# A minibinder interface on ribosomal protein bS6

The starting design is an 83-residue minibinder that lays its second and third helices across the β-sheet and adjoining loops of small ribosomal subunit protein bS6 from Chloroflexota. All structures here are predicted, and all changes in binding are a computational model's assessment of them, not measurements.

Target sequence: MNGANERQYELVYILRPQLDEAGINSFDARLCEAITAQGGHDIATELWGKRTLAYPINRQYEGYYILHRFQMPPTGTEEVERLLRYSEDVMRFLLMRRDE

Starting design: SEKMRRIKKELAKRLIKRLIEKGAREAKDGKEYDLIYHEASVEVVKDFFKDAKKSGLEITEEDKKNIYIFFIEMGIAIYKYLQ

Predicted structure:
């Protein structure tokens, strides 16, 4: 049985628009592997595709939006956030714990 | 929608206040700003959902997605506003 300390998370992130499909899939695989390594599971993915940004980020006017939902112990959030924060492919992200 | 516009206005107001409290104006570069922005966003959203539950304001899954998109997109615009 999973641990009593697991929480549900929603992660939205934006990848730079120059990535091709292979690059997007490679980053996604690496991120999901990191989530799993931290005890994450039941990862559901919504690919929102390339979207025009409301405001430019790093002079980019579009980016690839991805949403993950997953369960993970909260002790894993630092490592997942570190991967996202230091990836040159990630323009911005938001990792939220779901309320109830 | 009018509901979502009112929610976004309230969230932006809370977020700007929290960012100033956390020293976002004094961030030395974009990475430090992004760290502060993320922390402030998490805190503001958590507090807002708690307040909404208490006041009986229904927040649908679609509303939540729109709120997340709002926060993830607004970082640069708010940074410029704080300058």
């Amino acid at each position: 049985m999973n641990g009593a300390n697991e929480r549900q998370y929603e992660l939205v992130y934006i990848l730079r628009p120059q990535l091709d499909e292979a690059g997007i899939n490679s980053f996604d695989a690496r991120l999901c592997e990191a989530i799993t390594a931290q005890g994450g599971h039941d990862i559901a993915t919504e690919l929102w595709g390339k979207r025009t940004l409301a405001y430019p980020i790093n002079r980019q006017y579009e980016g690839y939006y991805i949403l993950h939902r997953f369960q993970m112990p909260p002790t894993g959030t630092e490592e997942v956030e570190r991967l996202l924060r230091y990836s040159e492919d990630v323009m911005r992200f938001l990792l939220m714990r779901r309320d109830e | 929608s009018e509901k979502m516009r009112r929610i976004k206005k309230e969230l932006a107001k809370r977020l700007i206040k929290r960012l100033i409290e956390k020293g976002a104006r004094e961030a030395k570069d974009g990475k430090e700003y992004d760290l502060i922005y993320h922390e402030a966003s998490v805190e503001v959203v958590k507090d807002f959902f708690k307040d909404a539950k208490k006041s009986g304001l229904e927040i649908t899954e679609e509303d939540k997605k729109n709120i997340y998109i709002f926060f993830i997109e607004m970082g640069i615009a708010i940074y410029k506003y704080l300058q």

From binder helix 2, Asp34 pairs with target Arg92, His38 lies against target Phe93 and Leu94, and Val42 and Val45 meet target Met96. Helix 3 sets Tyr68, Ile69 and Ile72 on the sheet, then continues to the target loop around Tyr55. Each round alters the best design so far, called the reference, and is judged against it.

## The Tyr55 loop and its surroundings

Round 1 makes M74I in the binder, replacing a methionine that rests on target Tyr55. The substitution is predicted to be harmless but brings no gain, so the reference stands. Ile74 finds no steady partner, and binder Ile72 and Ile76 lose touch with target Tyr13 and Ile57, respectively.

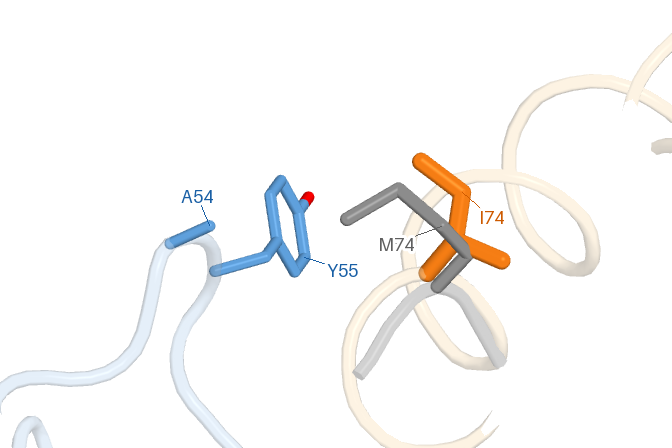
M74I, with the old side chain in gray, the new one in orange, and target Ala54 and Tyr55 in blue. Throughout, dashed lines are the polar contacts of just the one model drawn; some don't hold up in repeat predictions, and the text doesn't count them.

In round 2, I76D replaces the isoleucine lying against target Ile57. The modelled interface improves, and this variant becomes the reference. Asp76 forms a salt bridge with target Arg92, while binder Glu73 now meets target Leu53 and hydrogen-bonds to the Ala54 backbone. A polar side chain probably suits this border between loop and sheet.

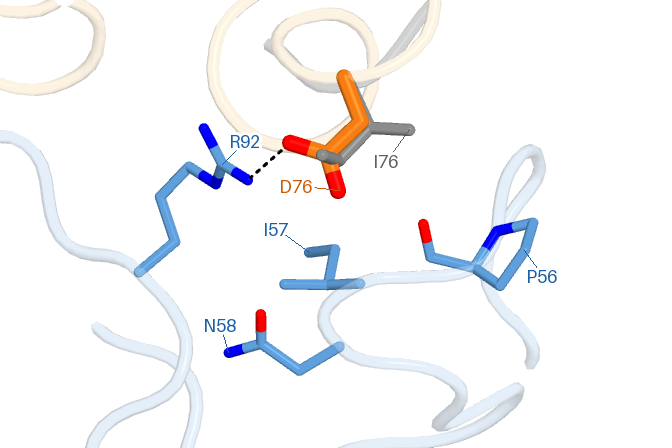
I76D beside target Pro56, Ile57, Asn58 and Arg92.

Binder Glu73, which also hydrogen-bonds to target Tyr65, becomes phenylalanine in round 3 (E73F). The result is a far poorer predicted binder. The model cannot place it reliably, so the cause is uncertain, but a bulky ring lacking polar groups could not keep glutamate's hydrogen bonds.

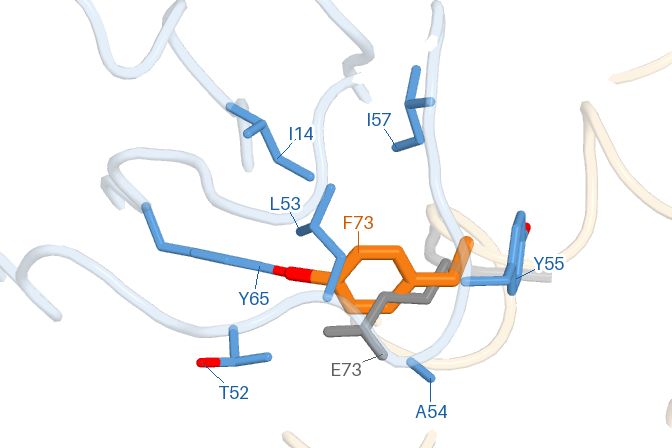
E73F among target Leu53, Ala54, Tyr55 and Tyr65.

## Around the margins of the sheet

Round 4 tests E61Q, at a binder glutamate that pairs with target Arg98 but lies near the like-charged target Glu10. The change is computed to be unfavorable. Gln61 only grazes target Arg69, and binder Lys65 loses its salt bridge to target Glu46. The lost attraction apparently outweighs any relief from repulsion.

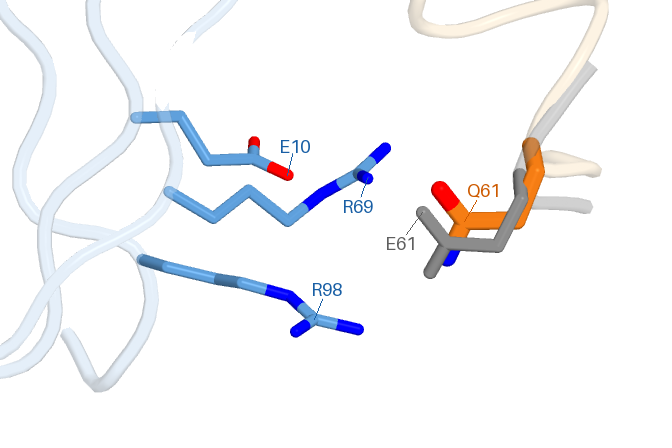
E61Q with target Glu10, Arg69 and Arg98.

Binder His38 contacts target Phe93 and Leu94 and hydrogen-bonds to the Leu95 backbone. With H38Y in round 5, the design is about as likely to bind, by the model, and the histidine stays. Tyr38 preserves those interactions and adds a hydrogen bond to target Glu81, suggesting that either polar ring serves.

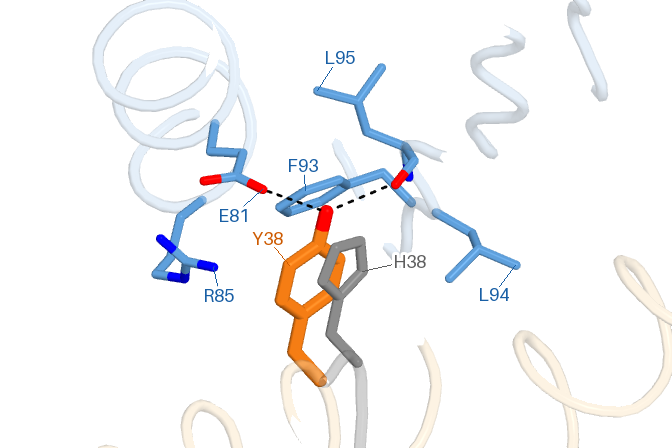
H38Y near target Glu81, Phe93, Leu94 and Leu95.

Round 6 brings E73Y to the glutamate that links target Tyr65 and the Ala54 backbone. The modelled interface deteriorates sharply. Again no dependable placement emerges; a hydroxyl seemingly cannot make an aromatic ring fit here.

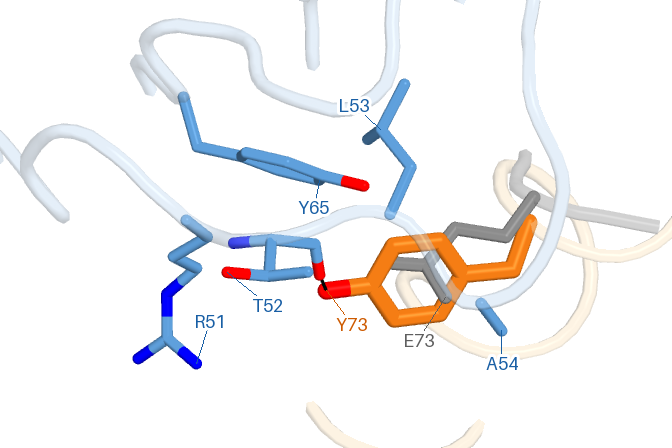
E73Y alongside target Arg51, Leu53, Ala54 and Tyr65.

V42W, in round 7, enlarges a valine that sits on target Met96. It is predicted to be harmful. Trp42 reaches target Arg97 as well, but binder Lys65 loses its bridge to target Glu46, and binder Glu73 its backbone hydrogen bond. The added bulk may shift the seating of the neighboring helix.

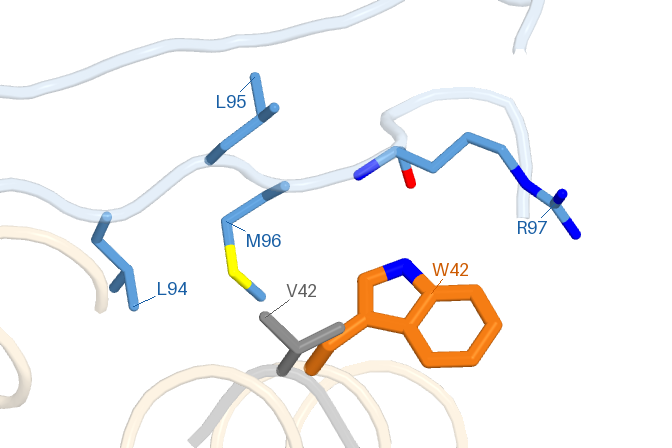
V42W against the target stretch from Leu94 to Arg97.

## From Trp48 to Asn58

Round 8 introduces I69L where the binder meets target Trp48. By the model, this variant is less likely to bind. Leu69 touches both Trp48 and Tyr65 of the target, yet binder Glu73 parts from target Leu53 and Ala54. Moving the side chain's branch point plausibly disturbs the fit one helical turn away.

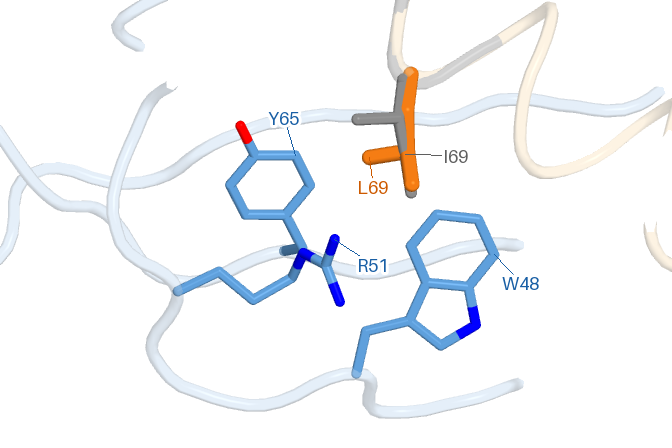
I69L with target Trp48, Arg51 and Tyr65.

In round 9, E73V puts a short hydrophobic residue in place of the glutamate bonded to target Ala54 and Tyr65. This is computed to be strongly unfavorable. Val73 merely brushes its surroundings, and binder His38 loses its hydrogen bond to target Leu95. Excess bulk therefore seems an incomplete explanation at position 73, where reach and polarity probably matter too.

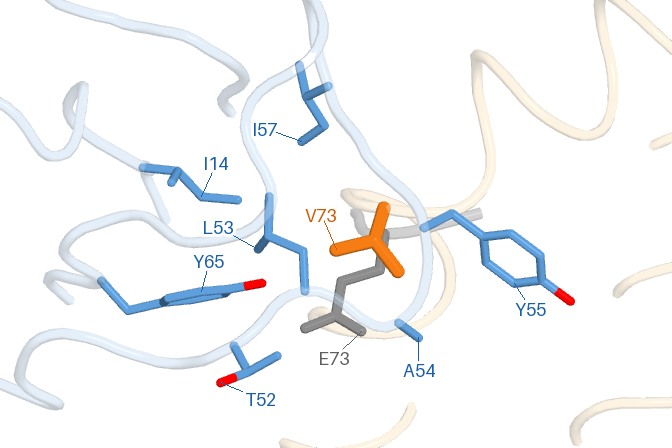
E73V amid target Ile14, Leu53, Ala54, Tyr55, Ile57 and Tyr65.

Round 10 tries E73Q, keeping that glutamate's shape beside target Leu53, Ala54 and Tyr65 while removing its charge. The variant is a poorer predicted binder, though by less than the other replacements here. Gln73 holds the hydrogen bond to Tyr65 but not the one to Ala54. A carboxylate, whose oxygens both accept hydrogen bonds, may be best equipped to join these partners.

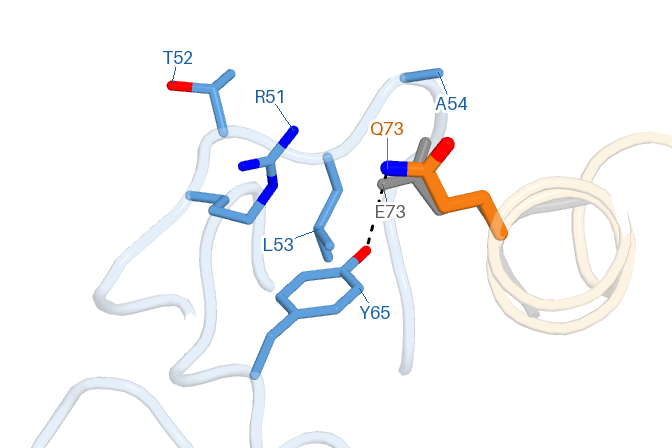
E73Q near target Leu53, Ala54 and Tyr65.

D76Q, in round 11, neutralizes the binder aspartate paired with target Arg92. Predicted binding is essentially unchanged, and Asp76 is retained. Gln76 lies against target Ile57 and hydrogen-bonds to Asn58, which suggests that another polar interaction can stand in for the salt bridge.

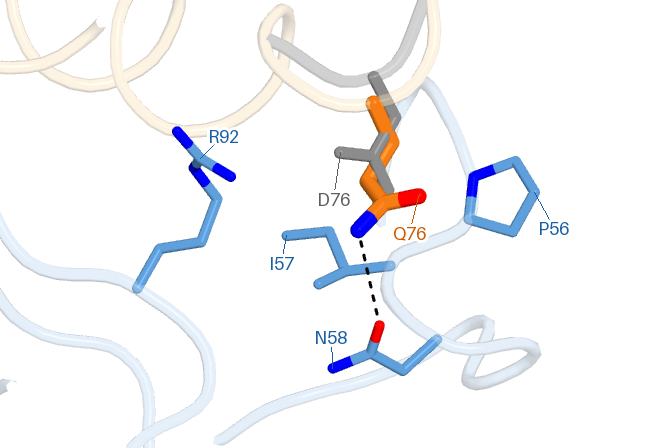
D76Q with target Pro56, Ile57, Asn58 and Arg92.

Round 12 applies M74I to the reference carrying Asp76, in which the methionine still rests on target Tyr55. The modelled interface improves greatly, and the substitution is carried forward. Ile74 now keeps the Tyr55 contact, binder Tyr37 meets target Arg92, and binder Ile72 reaches target Tyr65. Since the same substitution was neutral in round 1, its benefit appears to depend on Asp76, perhaps through the way the helix sits against the loop.

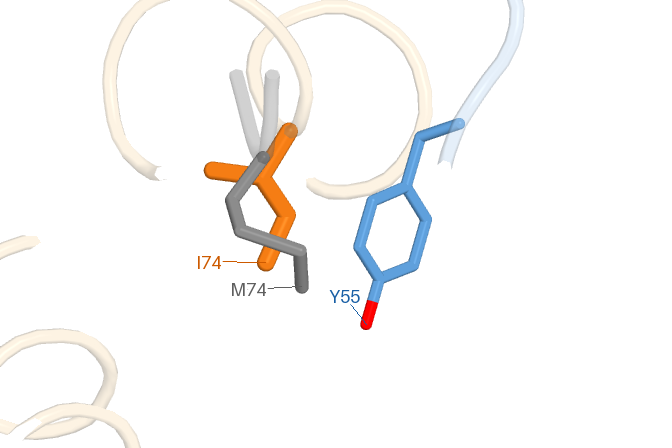
M74I next to target Tyr55.

Binder Ile69 now lies against target Trp48 and Tyr65, and round 13 gives it a charge with I69D. The substitution is predicted to be very harmful. The model settles on no trustworthy arrangement, but burying a carboxylate against aromatic rings would likely cost both hydration and hydrophobic contact.

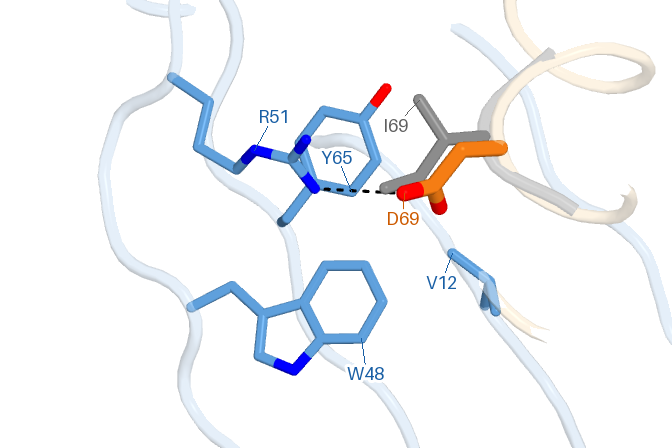
I69D among target Val12, Trp48, Arg51 and Tyr65.

F70S, in round 14, removes a binder ring that only skims target Tyr55. The design is much less likely to bind, by the model. Ser70 has no lasting target contact, binder Tyr37 leaves target Arg92, and binder Ile72 loses its contact with target Tyr65 and its backbone hydrogen bond to Arg92. Direct contact hardly explains so large an effect; Phe70 may support the binder's own fold.

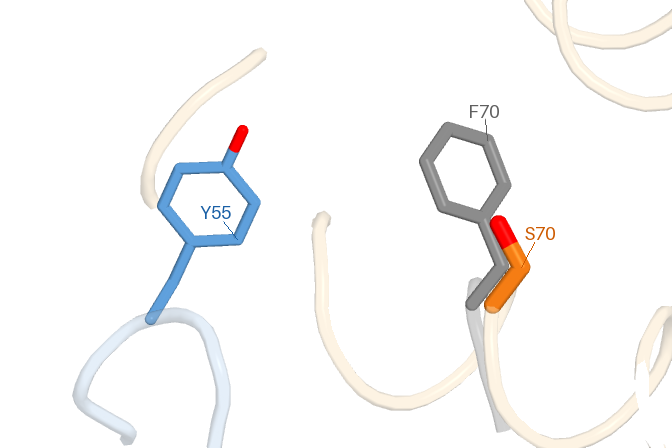
F70S beside target Tyr55.

## The sheet face from Glu10 to Arg92

Round 15 makes Y68M at a tyrosine that hydrogen-bonds to target Glu10 and covers target Val12, Leu94 and Met96. It is computed to be highly unfavorable. Met68 touches the same residues without the hydrogen bond, while binder Tyr37 and Glu61 disengage from target Arg92 and Arg69, respectively. Hydrophobic contact alone seems insufficient.

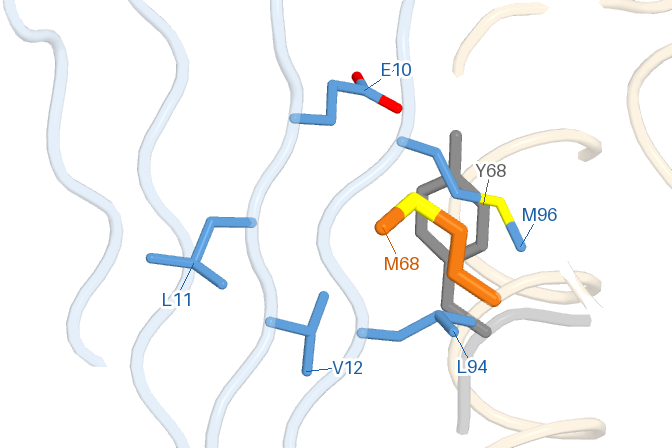
Y68M over target Glu10, Val12, Leu94 and Met96.

In round 16, Y68K exchanges the same tyrosine, partner to target Glu10, for a positive residue. A far poorer predicted binder results. Lys68 forms a salt bridge with Glu10 but misses target Val12. The Tyr37 and Glu61 losses recur, and binder Val42 leaves target Met96. The site probably needs a rigid ring and a polar tip together.

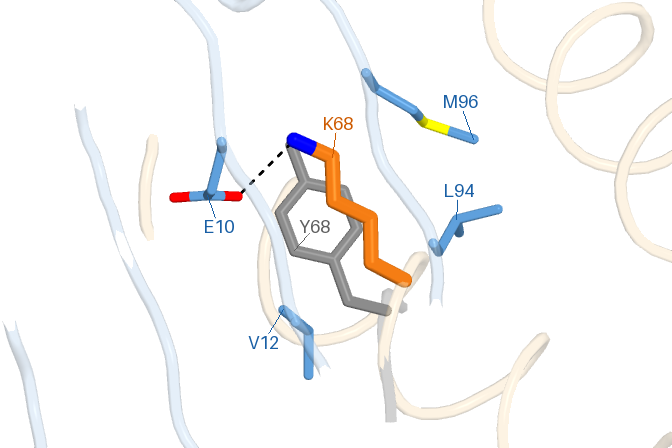
Y68K with target Glu10, Val12, Leu94 and Met96.

G30K, in round 17, adds a side chain at a helix 2 position with no consistent target contact. It is predicted to be helpful and enters the reference. Lys30 merely comes near the like-charged target Arg92, which does not explain the gain. One possibility is that replacing flexible glycine steadies the helix.

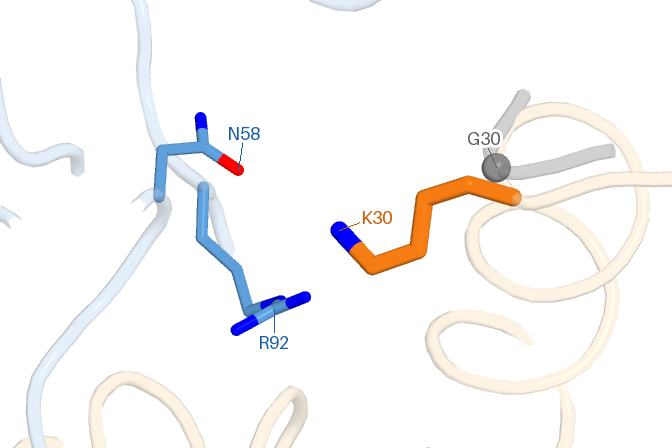
G30K near target Asn58 and Arg92.

Round 18 tests I72M. The isoleucine contacts target Val12, Ile14, Tyr65 and the stretch from Arg92 to Leu94, and its backbone hydrogen-bonds to Arg92. The modelled interface deteriorates. Met72 keeps all of this and adds target Tyr13, but binder Tyr37 leaves Arg92, and binder His38 loses contact with target Glu81 and its hydrogen bond to Leu95. The longer side chain may fit locally at the expense of helix 2.

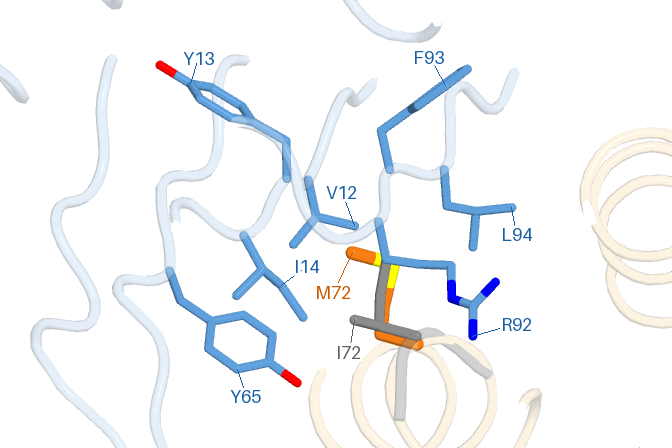
I72M among target Val12, Tyr13, Ile14, Tyr65, Arg92, Phe93 and Leu94.

## The interface as a whole

The best design carries G30K/M74I/I76D. It is a far better predicted binder than the start, and its interface is modelled with confidence.

Final design: SEKMRRIKKELAKRLIKRLIEKGAREAKDKKEYDLIYHEASVEVVKDFFKDAKKSGLEITEEDKKNIYIFFIEIGDAIYKYLQ

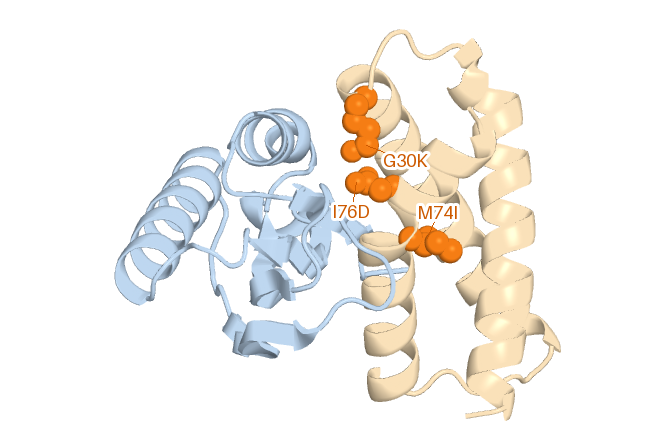
The whole final complex, with the target pale blue, the binder pale orange, and the side chains from G30K/M74I/I76D as orange spheres.

The predictions favor a binder whose helix 3 carries the interface. On the sheet, they prefer tyrosine at 68 to reach target Glu10, isoleucine at 69 and 72 for the hydrophobic face, and glutamate at 61 near target Arg69 and Arg98. At the loop, they prefer glutamate at 73 to link target Ala54 and Tyr65, and isoleucine at 74 together with aspartate at 76. Glutamine does as well at 76, though it is tested only with Met74.

On helix 2, the model favors histidine or tyrosine at 38, compact valine at 42, and lysine over glycine at 30. It disfavors aromatic or hydrophobic replacements at 73, aspartate at 69, tryptophan at 42, flexible chains at 68 and 72, and trading binder Phe70 for serine. Extra local contacts are a poor guide to predicted binding when they come with losses elsewhere on the interface.